Student: The target is the manganese transport regulator from Chloroflexota: MHIKTSQATEDYLKAIYTITRKTDRASTNDIATRMGVSPASATGMVQKLASAQPPLLQYEKHRGAALTQKGEQIALEIIRHHRLLETFLHEKLGYTWDEVHEEADQLEHVISEELEERIARALGDPHYDPHGDPIPNREFHLPHQSSMSVAELQPGDQAVVVRINTDNPDLLRYLTSIGLSLQSRIRVINVSPYDDITSLIIDGKDGSRILGSRITDKIFVDLHPKQMLRS

The starting minibinder is: GREEILEIVKDIIDEMKYLLEHDDSLSPEDRIKLRTYYTLFKMFKHPFQNTEDSELQAYIRLMRGYEAEAEALLRRIQQ

This is the structural model for those sequences.
């Protein structure tokens, strides 16, 4: 752990890591939007981090930013802190999966490495947080995570929910209200390609649920073994 | 020992909870900090109750560090 990295630095590195999971580089506009700051502020911080010793990111005007190996290590360390905190809040303090993100954001910068380690041991070195997101291990390797979303399923497919890729508490509360949680069993009834709408049954309960692609793109699953043989 | 430390932790938690629930004059910044330390001390209490004696001194040192920070915050808020 770099004891000299500021909270602002850590938040930027985490944001850039998240953006660059989808793109090669994070534009300063995307960084500014995610951080809730002006483009000028984002550019200034990106330039500062690129000029650090050692550099924490590579920045090219008009091409955006990408983390260096060192920057990525710091980002993964903060992500590990965050996801361990969410898991502890959920499993030990009774927080629901829609409540943990905001609280963990506040805590991640004030806990010591010693407290983090004791939290990890108390939880039994968990590999996944309350949303099913992978927790980087002590070497900052990520465990396996499913790449298959509900949006990719076909009518008749059966699957188990293993991850919800969102920090939005309203979406998480909505999913709870329709009975969808980690380890829910789903069966796809119908897919409307024109509207990107999926109709599905949750845990065999009466009544289908209808979800658009903006939601189904965030729900990740493992297919039932027999379903994996279909072509 | 253990029981004395747990009472100190309980007192801090109770004071922070009271302010969070009843002090409508808290600034947004102070409310966030107070909630952060409130949650932090609740996290201490849970593993501390079950900590083996060999690890107890490490937990006490950790708690004392955060206690000083929490007391400074409480003094500022309650001026």
């Amino acid at each position: 752990m770099h004891i000299k990295t500021s909270q602002a630095t850590e938040d930027y590195l985490k944001a850039i890591y998240t953006i660059t999971r989808k793109t090669d580089r994070a534009s300063t506009n995307d960084i500014a939007t995610r951080m809730g700051v002006s483009p000028a502020s984002a550019t200034g911080m990106v330039q500062k981090l690129a000029s650090a010793q050692p550099p924490l990111l590579q920045y090219e005007k008009h091409r955006g930013a990408a983390l260096t190996q060192k920057g990525e290590q710091i980002a993964l360390e903060i992500i590990r802190h965050h996801r361990l905190l969410e898991t502890f809040l959920h499993e030990k303090l009774g927080y629901t999966w829609d409540e943990v993100h905001e609280e963990a954001d506040q805590l991640e910068h004030v806990i010591s490495e010693e407290l983090e380690e004791r939290i990890a041991r108390a939880l039994g070195d968990p590999h996944y947080d309350p949303h099913g997101d992978p927790i980087p291990n002590r070497e900052f390797h990520l465990p396996h995570q499913s790449s298959m979303s509900v949006a990719e399923l076909q009518p008749g497919d059966q699957a188990v929910v293993v991850r919800i890729n969102t920090d939005n508490p309203d979406l998480l509360r909505y999913l709870t209200s329709i009975g969808l949680s980690l380890q829910s069993r789903i069966r796809v009834i119908n897919v409307s390609p024109y509207d990107d709408i999926t109709s599905l049954i949750i845990d065999g309960k009466d009544g289908s649920r209808i979800l658009g692609s903006r939601i189904t793109d965030k729900i990740f699953v493992d297919l039932h073994p027999k379903q994996m043989l279909r072509s | 020992g253990r029981e004395e430390i747990l009472e100190i932790v309980k007192d801090i938690i109770d004071e922070m909870k009271y302010l969070l629930e009843h002090d409508d004059s808290l600034s947004p910044e102070d409310r966030i900090k107070l909630r952060t330390y409130y949650t932090l001390f609740k996290m201490f209490k849970h593993p501390f109750q079950n900590t083996e004696d060999s690890e107890l001194q490490a937990y006490i040192r950790l708690m004392r560090g955060y206690e000083a920070e929490a007391e400074a915050l409480l003094r500022r808020i309650q001026q």

Tutor: Every structure here, and every gain, loss or tie, is computed rather than measured.

Student: Binder Thr36 rests against target Gln106 and Leu107, while Thr39 hydrogen-bonds to target Tyr95 and Glu103. Is Thr36→His + Thr39→Tyr bad news for binding?

Tutor: Yes, it's predicted to be bad news. No reliable bound arrangement emerges. Two rings may crowd a space suited to small threonines, though this variant cannot separate their effects.

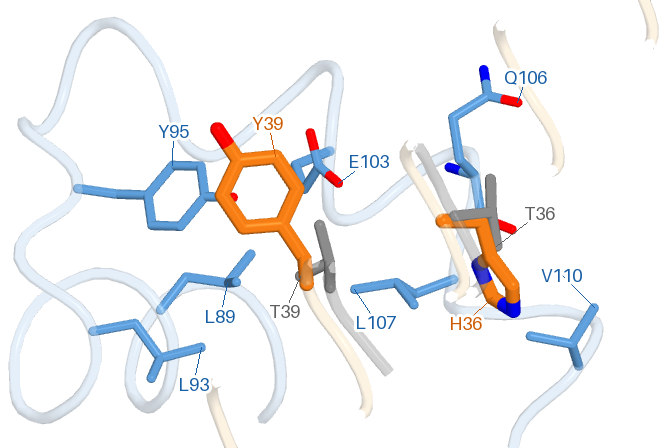
Thr36→His + Thr39→Tyr overlaid on the baseline pose, with old side chains gray, new ones orange, and target residues, including Tyr95, Glu103 and Leu107, blue. In every panel, a dashed line is a polar contact in that particular model; some don't hold up in repeat predictions, and the text doesn't count them.

Student: Binder Pro47, in helix 2, touches target Phe88. Up, down, or flat: binding after Pro47→Phe?

Tutor: Down, in the prediction. The binder's placement becomes uncertain, so perhaps this baseline cannot accommodate a large ring there.

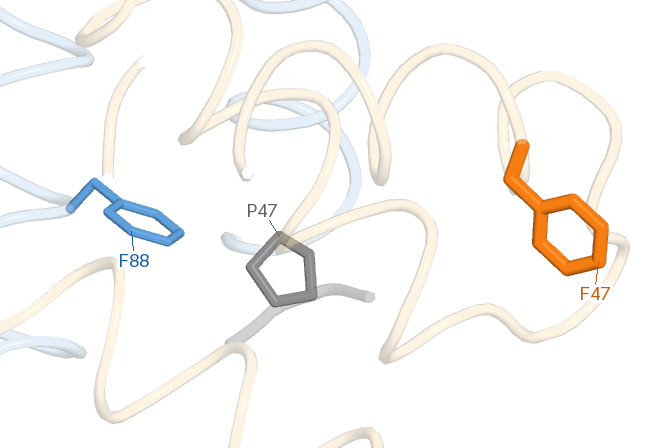
Pro47→Phe overlaid on the baseline pose beside target Phe88.

Student: Binder Ile32 meets target Gln106, and Tyr59, in helix 3, lies against target Arg118. Should Ile32→Ala + Tyr59→Arg be avoided?

Tutor: Yes, predicted binding drops, with no dependable pose. Alanine may give up packing, and arginine may repel target Arg118; either could be responsible.

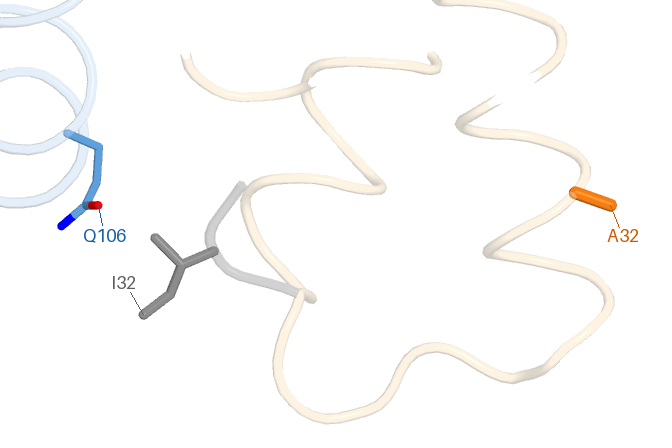
Ile32→Ala overlaid on the baseline pose beside target Gln106.

Student: Binder Leu19, in helix 1, has no lasting target contact, and Ala58, in helix 3, grazes target Glu114 and Arg118. Is Leu19→Ile + Ala58→Ser bad news?

Tutor: No, neither good nor bad, as modelled. Ser58 gains a hydrogen bond to target Glu114, but that may merely replace bonds to water. The baseline stays.

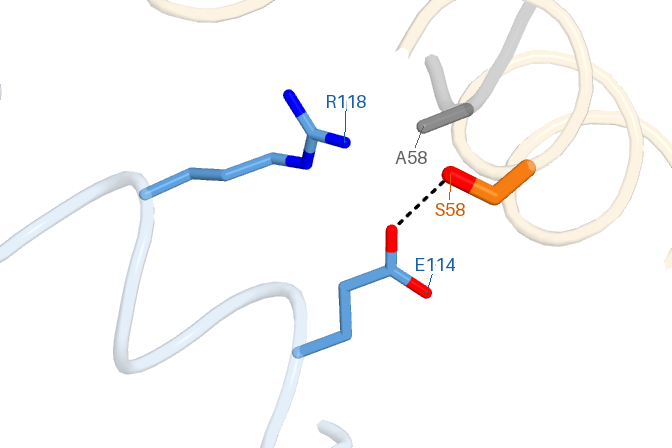
Ala58→Ser with target Glu114 and Arg118.

Student: Binder Lys42, in helix 2, only brushes target Leu93. Up, down, or flat after Lys42→Phe?

Tutor: Down, by the computed estimate. There are no trustworthy new contacts to explain it, though a rigid ring may fit less easily than a flexible chain.

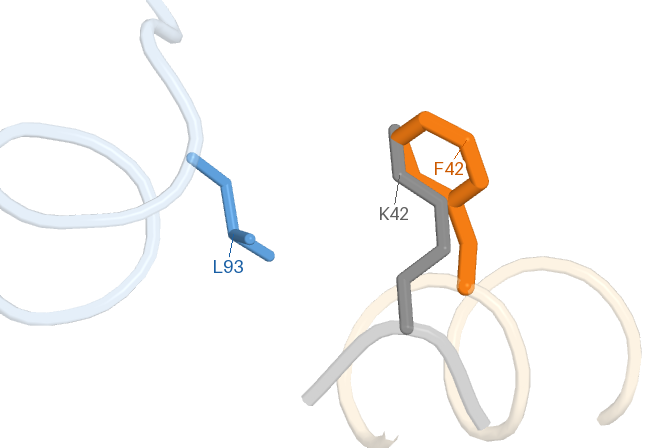
Lys42→Phe with target Leu93.

Student: Back at binder Thr36, against target Gln106 and Leu107, should Thr36→His alone be avoided?

Tutor: Yes, expected binding falls, and the pose is again unresolved. Histidine does harm without the tyrosine, which suggests that helix 2 sits too close to the target here for a ring.

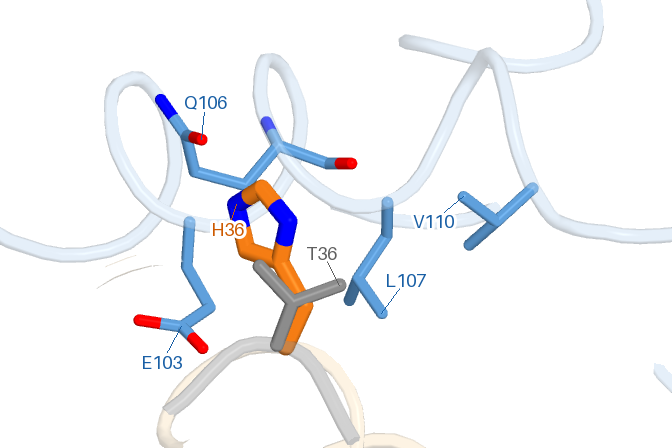
Thr36→His overlaid on the baseline pose near target Gln106, Leu107 and Val110.

Student: Binder Met43, in helix 2, nestles among target Leu85, Phe88, Leu107 and Ile119. Is Met43→Ile bad news?

Tutor: No, it's good news in the prediction, and this becomes the baseline. Ile43 contacts target Phe88, Leu89 and Leu93, and the binder shifts. Its Thr36 now reaches target Val110, Thr39 hydrogen-bonds to target Gln106, and Phe44 meets target Phe88. Binder Ile32 and Thr36 let go of Gln106, and binder Arg35 loses its salt bridge to target Glu103. The shorter, branched side chain plausibly seats the helix better on this hydrophobic patch.

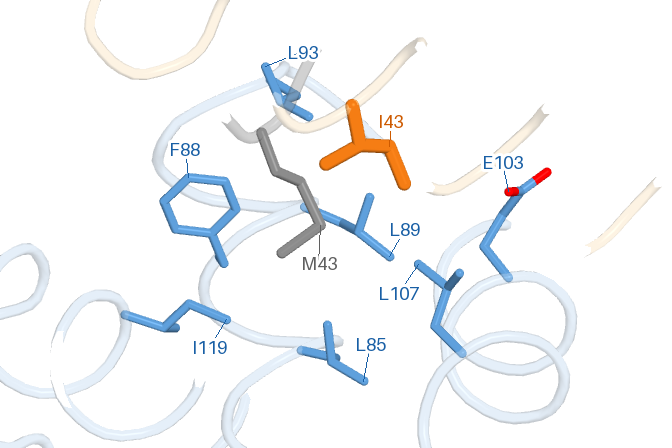
Met43→Ile among target Leu85, Phe88, Leu89, Leu93, Leu107 and Ile119.

Student: Binder Asp24, in a loop, has no regular target partner, while Phe44 presses against target Phe88, Leu115 and Ile119. Up, down, or flat after Asp24→Lys + Phe44→Leu?

Tutor: Sharply down, as computed, with no convincing docking. Leucine may underfill the hydrophobic patch, although the charge reversal in the loop could also contribute.

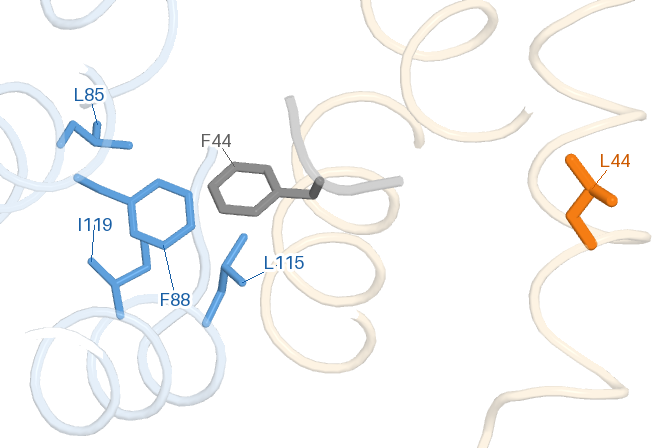
Phe44→Leu overlaid on the baseline pose near target Phe88, Leu115 and Ile119.

Student: In binder helix 3, Glu55 forms salt bridges with target Arg118 and Arg121. Binder Tyr66 touches target Leu115 and hydrogen-bonds to the backbone of target Val110 and Ser112. Should Glu55→Lys + Tyr66→Glu be avoided?

Tutor: Yes, predicted binding drops steeply, and no pose is reliable. Lysine probably repels the arginines, while glutamate lacks tyrosine's ring and hydrogen-bond-donating hydroxyl. Their shares of the loss are unknown.

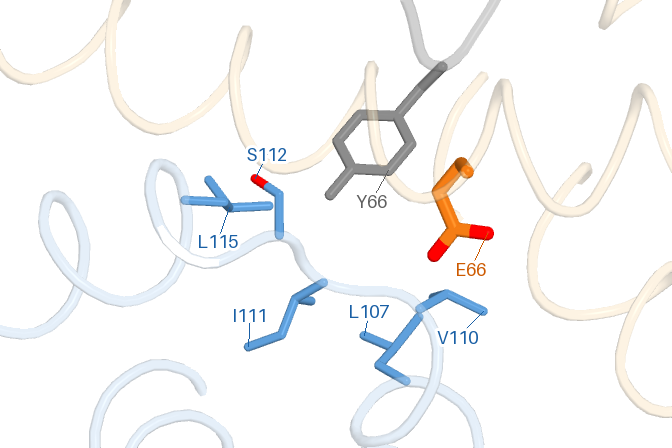
Tyr66→Glu overlaid on the baseline pose near target Val110, Ser112 and Leu115.

Student: Binder Thr36 now touches target Val110, while Thr39 bonds to target Gln106 and leans on Leu107. Is Thr36→Glu + Thr39→Tyr bad news?

Tutor: Yes, very bad news for modelled binding, and the placement is unclear. Added bulk, or a negative charge near target Glu103, could explain it.

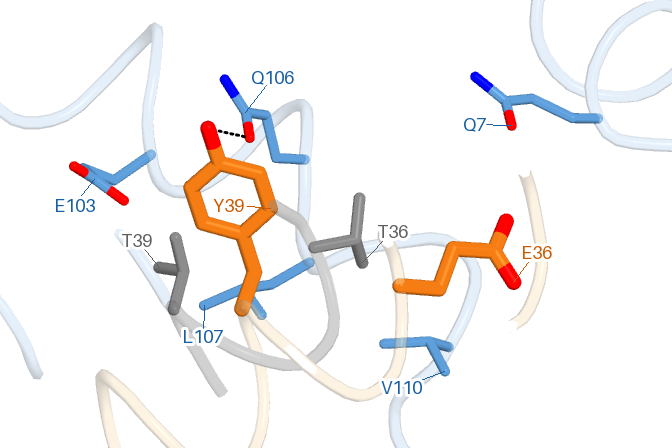
Thr36→Glu + Thr39→Tyr near target Glu103, Gln106, Leu107 and Val110.

Student: Binder Arg35 now just skims target Gln106, and Pro47 has no consistent contact. Up, down, or flat after Arg35→Lys + Pro47→Phe?

Tutor: Up, by a large predicted margin, so both join Ile43 in the baseline. Lys35 forms a salt bridge with target Glu103, and Phe47 lies among target Phe88, Arg118, Ile119 and Ala122. Binder Ile32 regains target Gln106, and Thr36 trades target Val110 for Gln106 and Leu107. Binder Thr39 loses its bond to Gln106, and Ile43 leaves target Leu89.

Pro47→Phe hurts in the starting design, so context seems to matter. Ile43 may make room for the ring, or Lys35 may supply much of the gain.

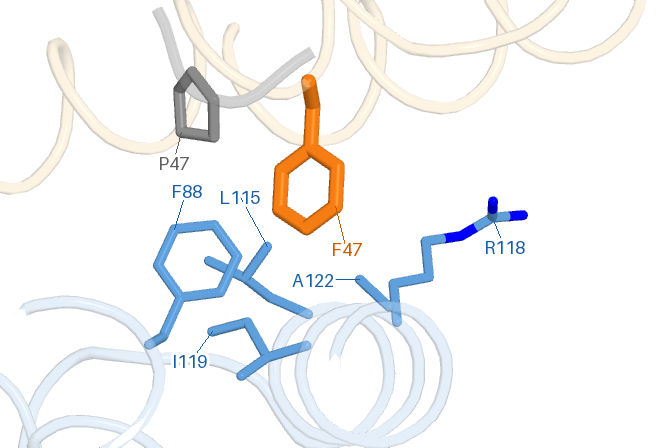
Pro47→Phe with target Phe88, Arg118, Ile119 and Ala122.

Student: Binder Lys42 now lies along target Tyr95 and hydrogen-bonds to it. Should Lys42→Leu be avoided?

Tutor: Not necessarily; it's predicted to be neutral. Leucine makes only glancing contact with target Leu93 and Tyr95, so the hydrogen bond appears dispensable. The baseline keeps lysine.

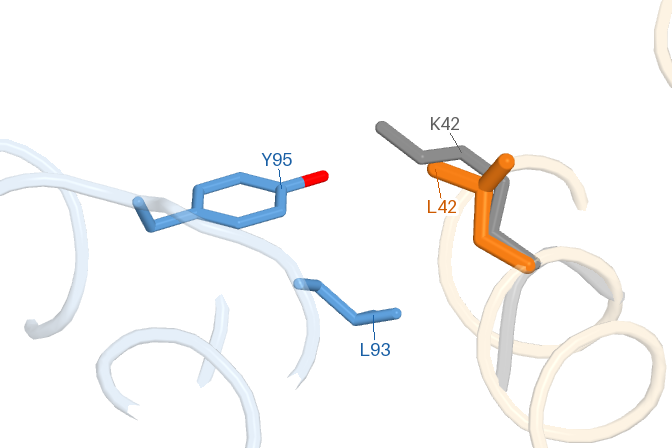
Lys42→Leu with target Leu93 and Tyr95.

Student: Binder Lys35 packs against target Glu103 and pairs with its charge. Is Lys35→Ser bad news?

Tutor: Yes, expected binding falls a long way, leaving no credible pose. Serine is short and uncharged, so losing the salt bridge and its accompanying packing is the likely cause.

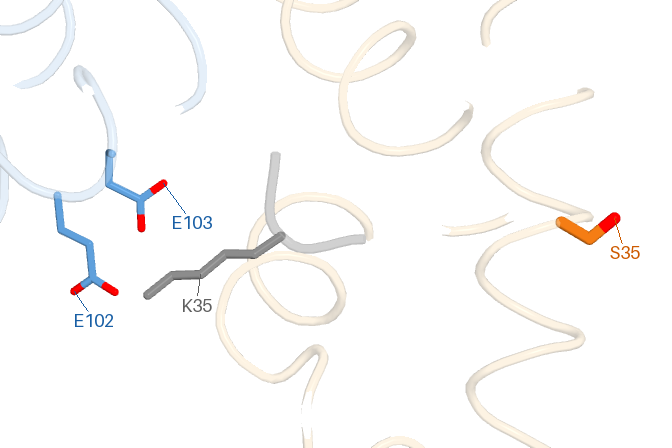
Lys35→Ser overlaid on the baseline pose beside target Glu102 and Glu103.

Student: Binder Glu52 sits in a loop without a stable target contact. Up, down, or flat after Glu52→Pro?

Tutor: Flat, in the prediction. Proline doesn't engage the target either, and the loop apparently tolerates its rigidity. The change isn't kept.

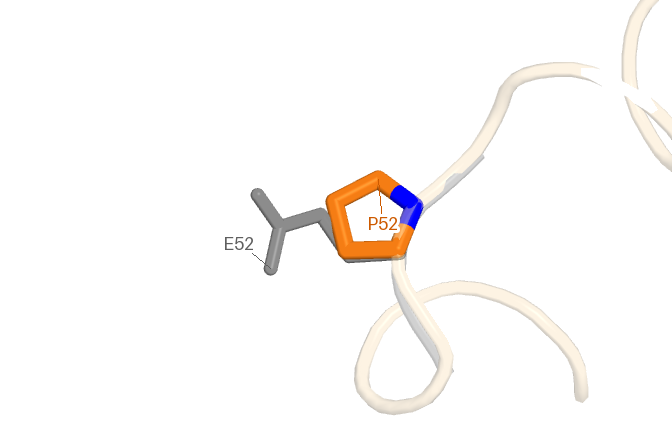
Glu52→Pro, with no target residue close enough to draw.

Student: Binder Phe47 contacts target Phe88, Arg118, Ile119 and Ala122. Should Phe47→Leu be avoided?

Tutor: Not necessarily; computed binding is about the same, and phenylalanine stays. Leucine retains only target Phe88, but binder Ile43 picks up target Ile119 and binder Tyr66 picks up target Leu115. Binder Lys35 loses its packing against target Glu103. These adjustments may balance out, so the ring seems optional.

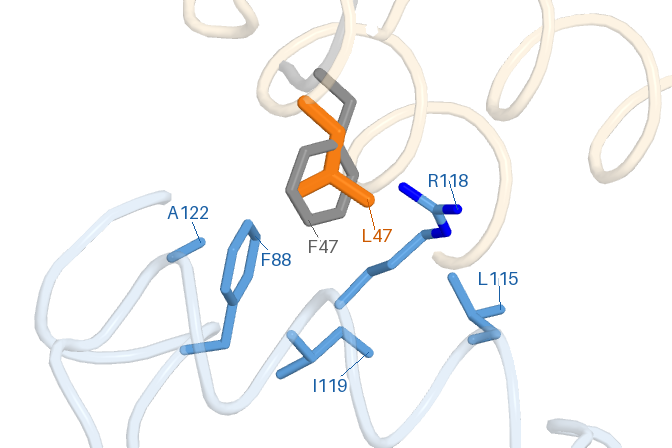
Phe47→Leu with target Phe88, Arg118, Ile119 and Ala122.

Student: Binder Glu69 and Glu71, in helix 3, make no sustained target contact. Is Glu69→Lys + Glu71→Lys bad news?

Tutor: No, neither good nor bad, as predicted. The lysines also stay clear of the target, probably too distant for their charge to matter. The baseline holds.

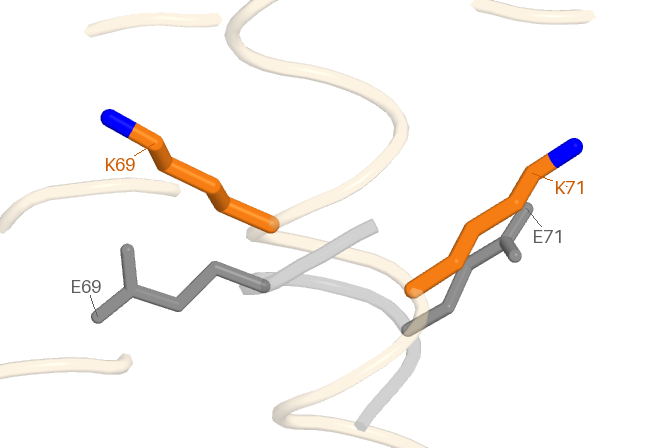
Glu69→Lys + Glu71→Lys, with no target residue close enough to draw.

Student: Which design comes out best overall?

Tutor: The one carrying Arg35→Lys + Met43→Ile + Pro47→Phe, which has a confidently modelled interface and is predicted to bind far better than the start: GREEILEIVKDIIDEMKYLLEHDDSLSPEDRIKLKTYYTLFKIFKHFFQNTEDSELQAYIRLMRGYEAEAEALLRRIQQ

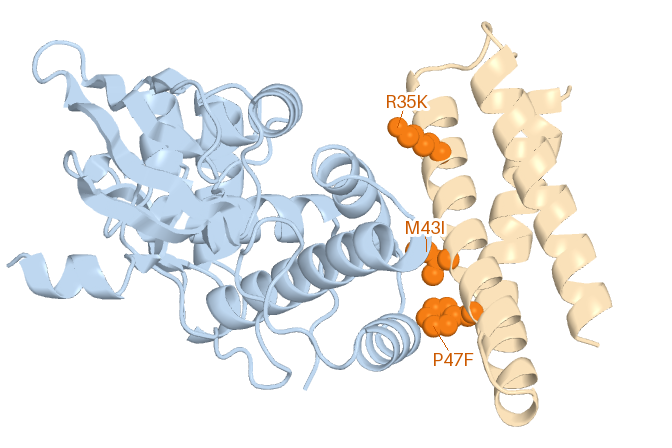
The final complex, with the target pale blue, the binder pale orange, and side chains that differ from the start as orange spheres.

Student: What does this target want from a binder?

Tutor: The predictions favor hydrophobic side chains on binder helix 2, covering target Phe88, Leu115 and Ile119: isoleucine at 43, probably phenylalanine at 44, and phenylalanine or leucine at 47 when Ile43 and Lys35 are present. They also favor lysine at binder position 35, opposite target Glu103, and small threonines at 36 and probably 39, against target Leu107.

On helix 3, they support keeping binder Glu55 and Tyr59 against target Arg118, and binder Tyr66 bonded to the backbone of target Val110 and Ser112, although that evidence comes from paired changes.

They argue against serine at binder position 35, histidine at 36 and phenylalanine at 42, and less certainly against bulk at 39 or positive charge facing target Arg118. Positions away from the interface, such as binder 52, 69 and 71, appear to tolerate change without offering a gain.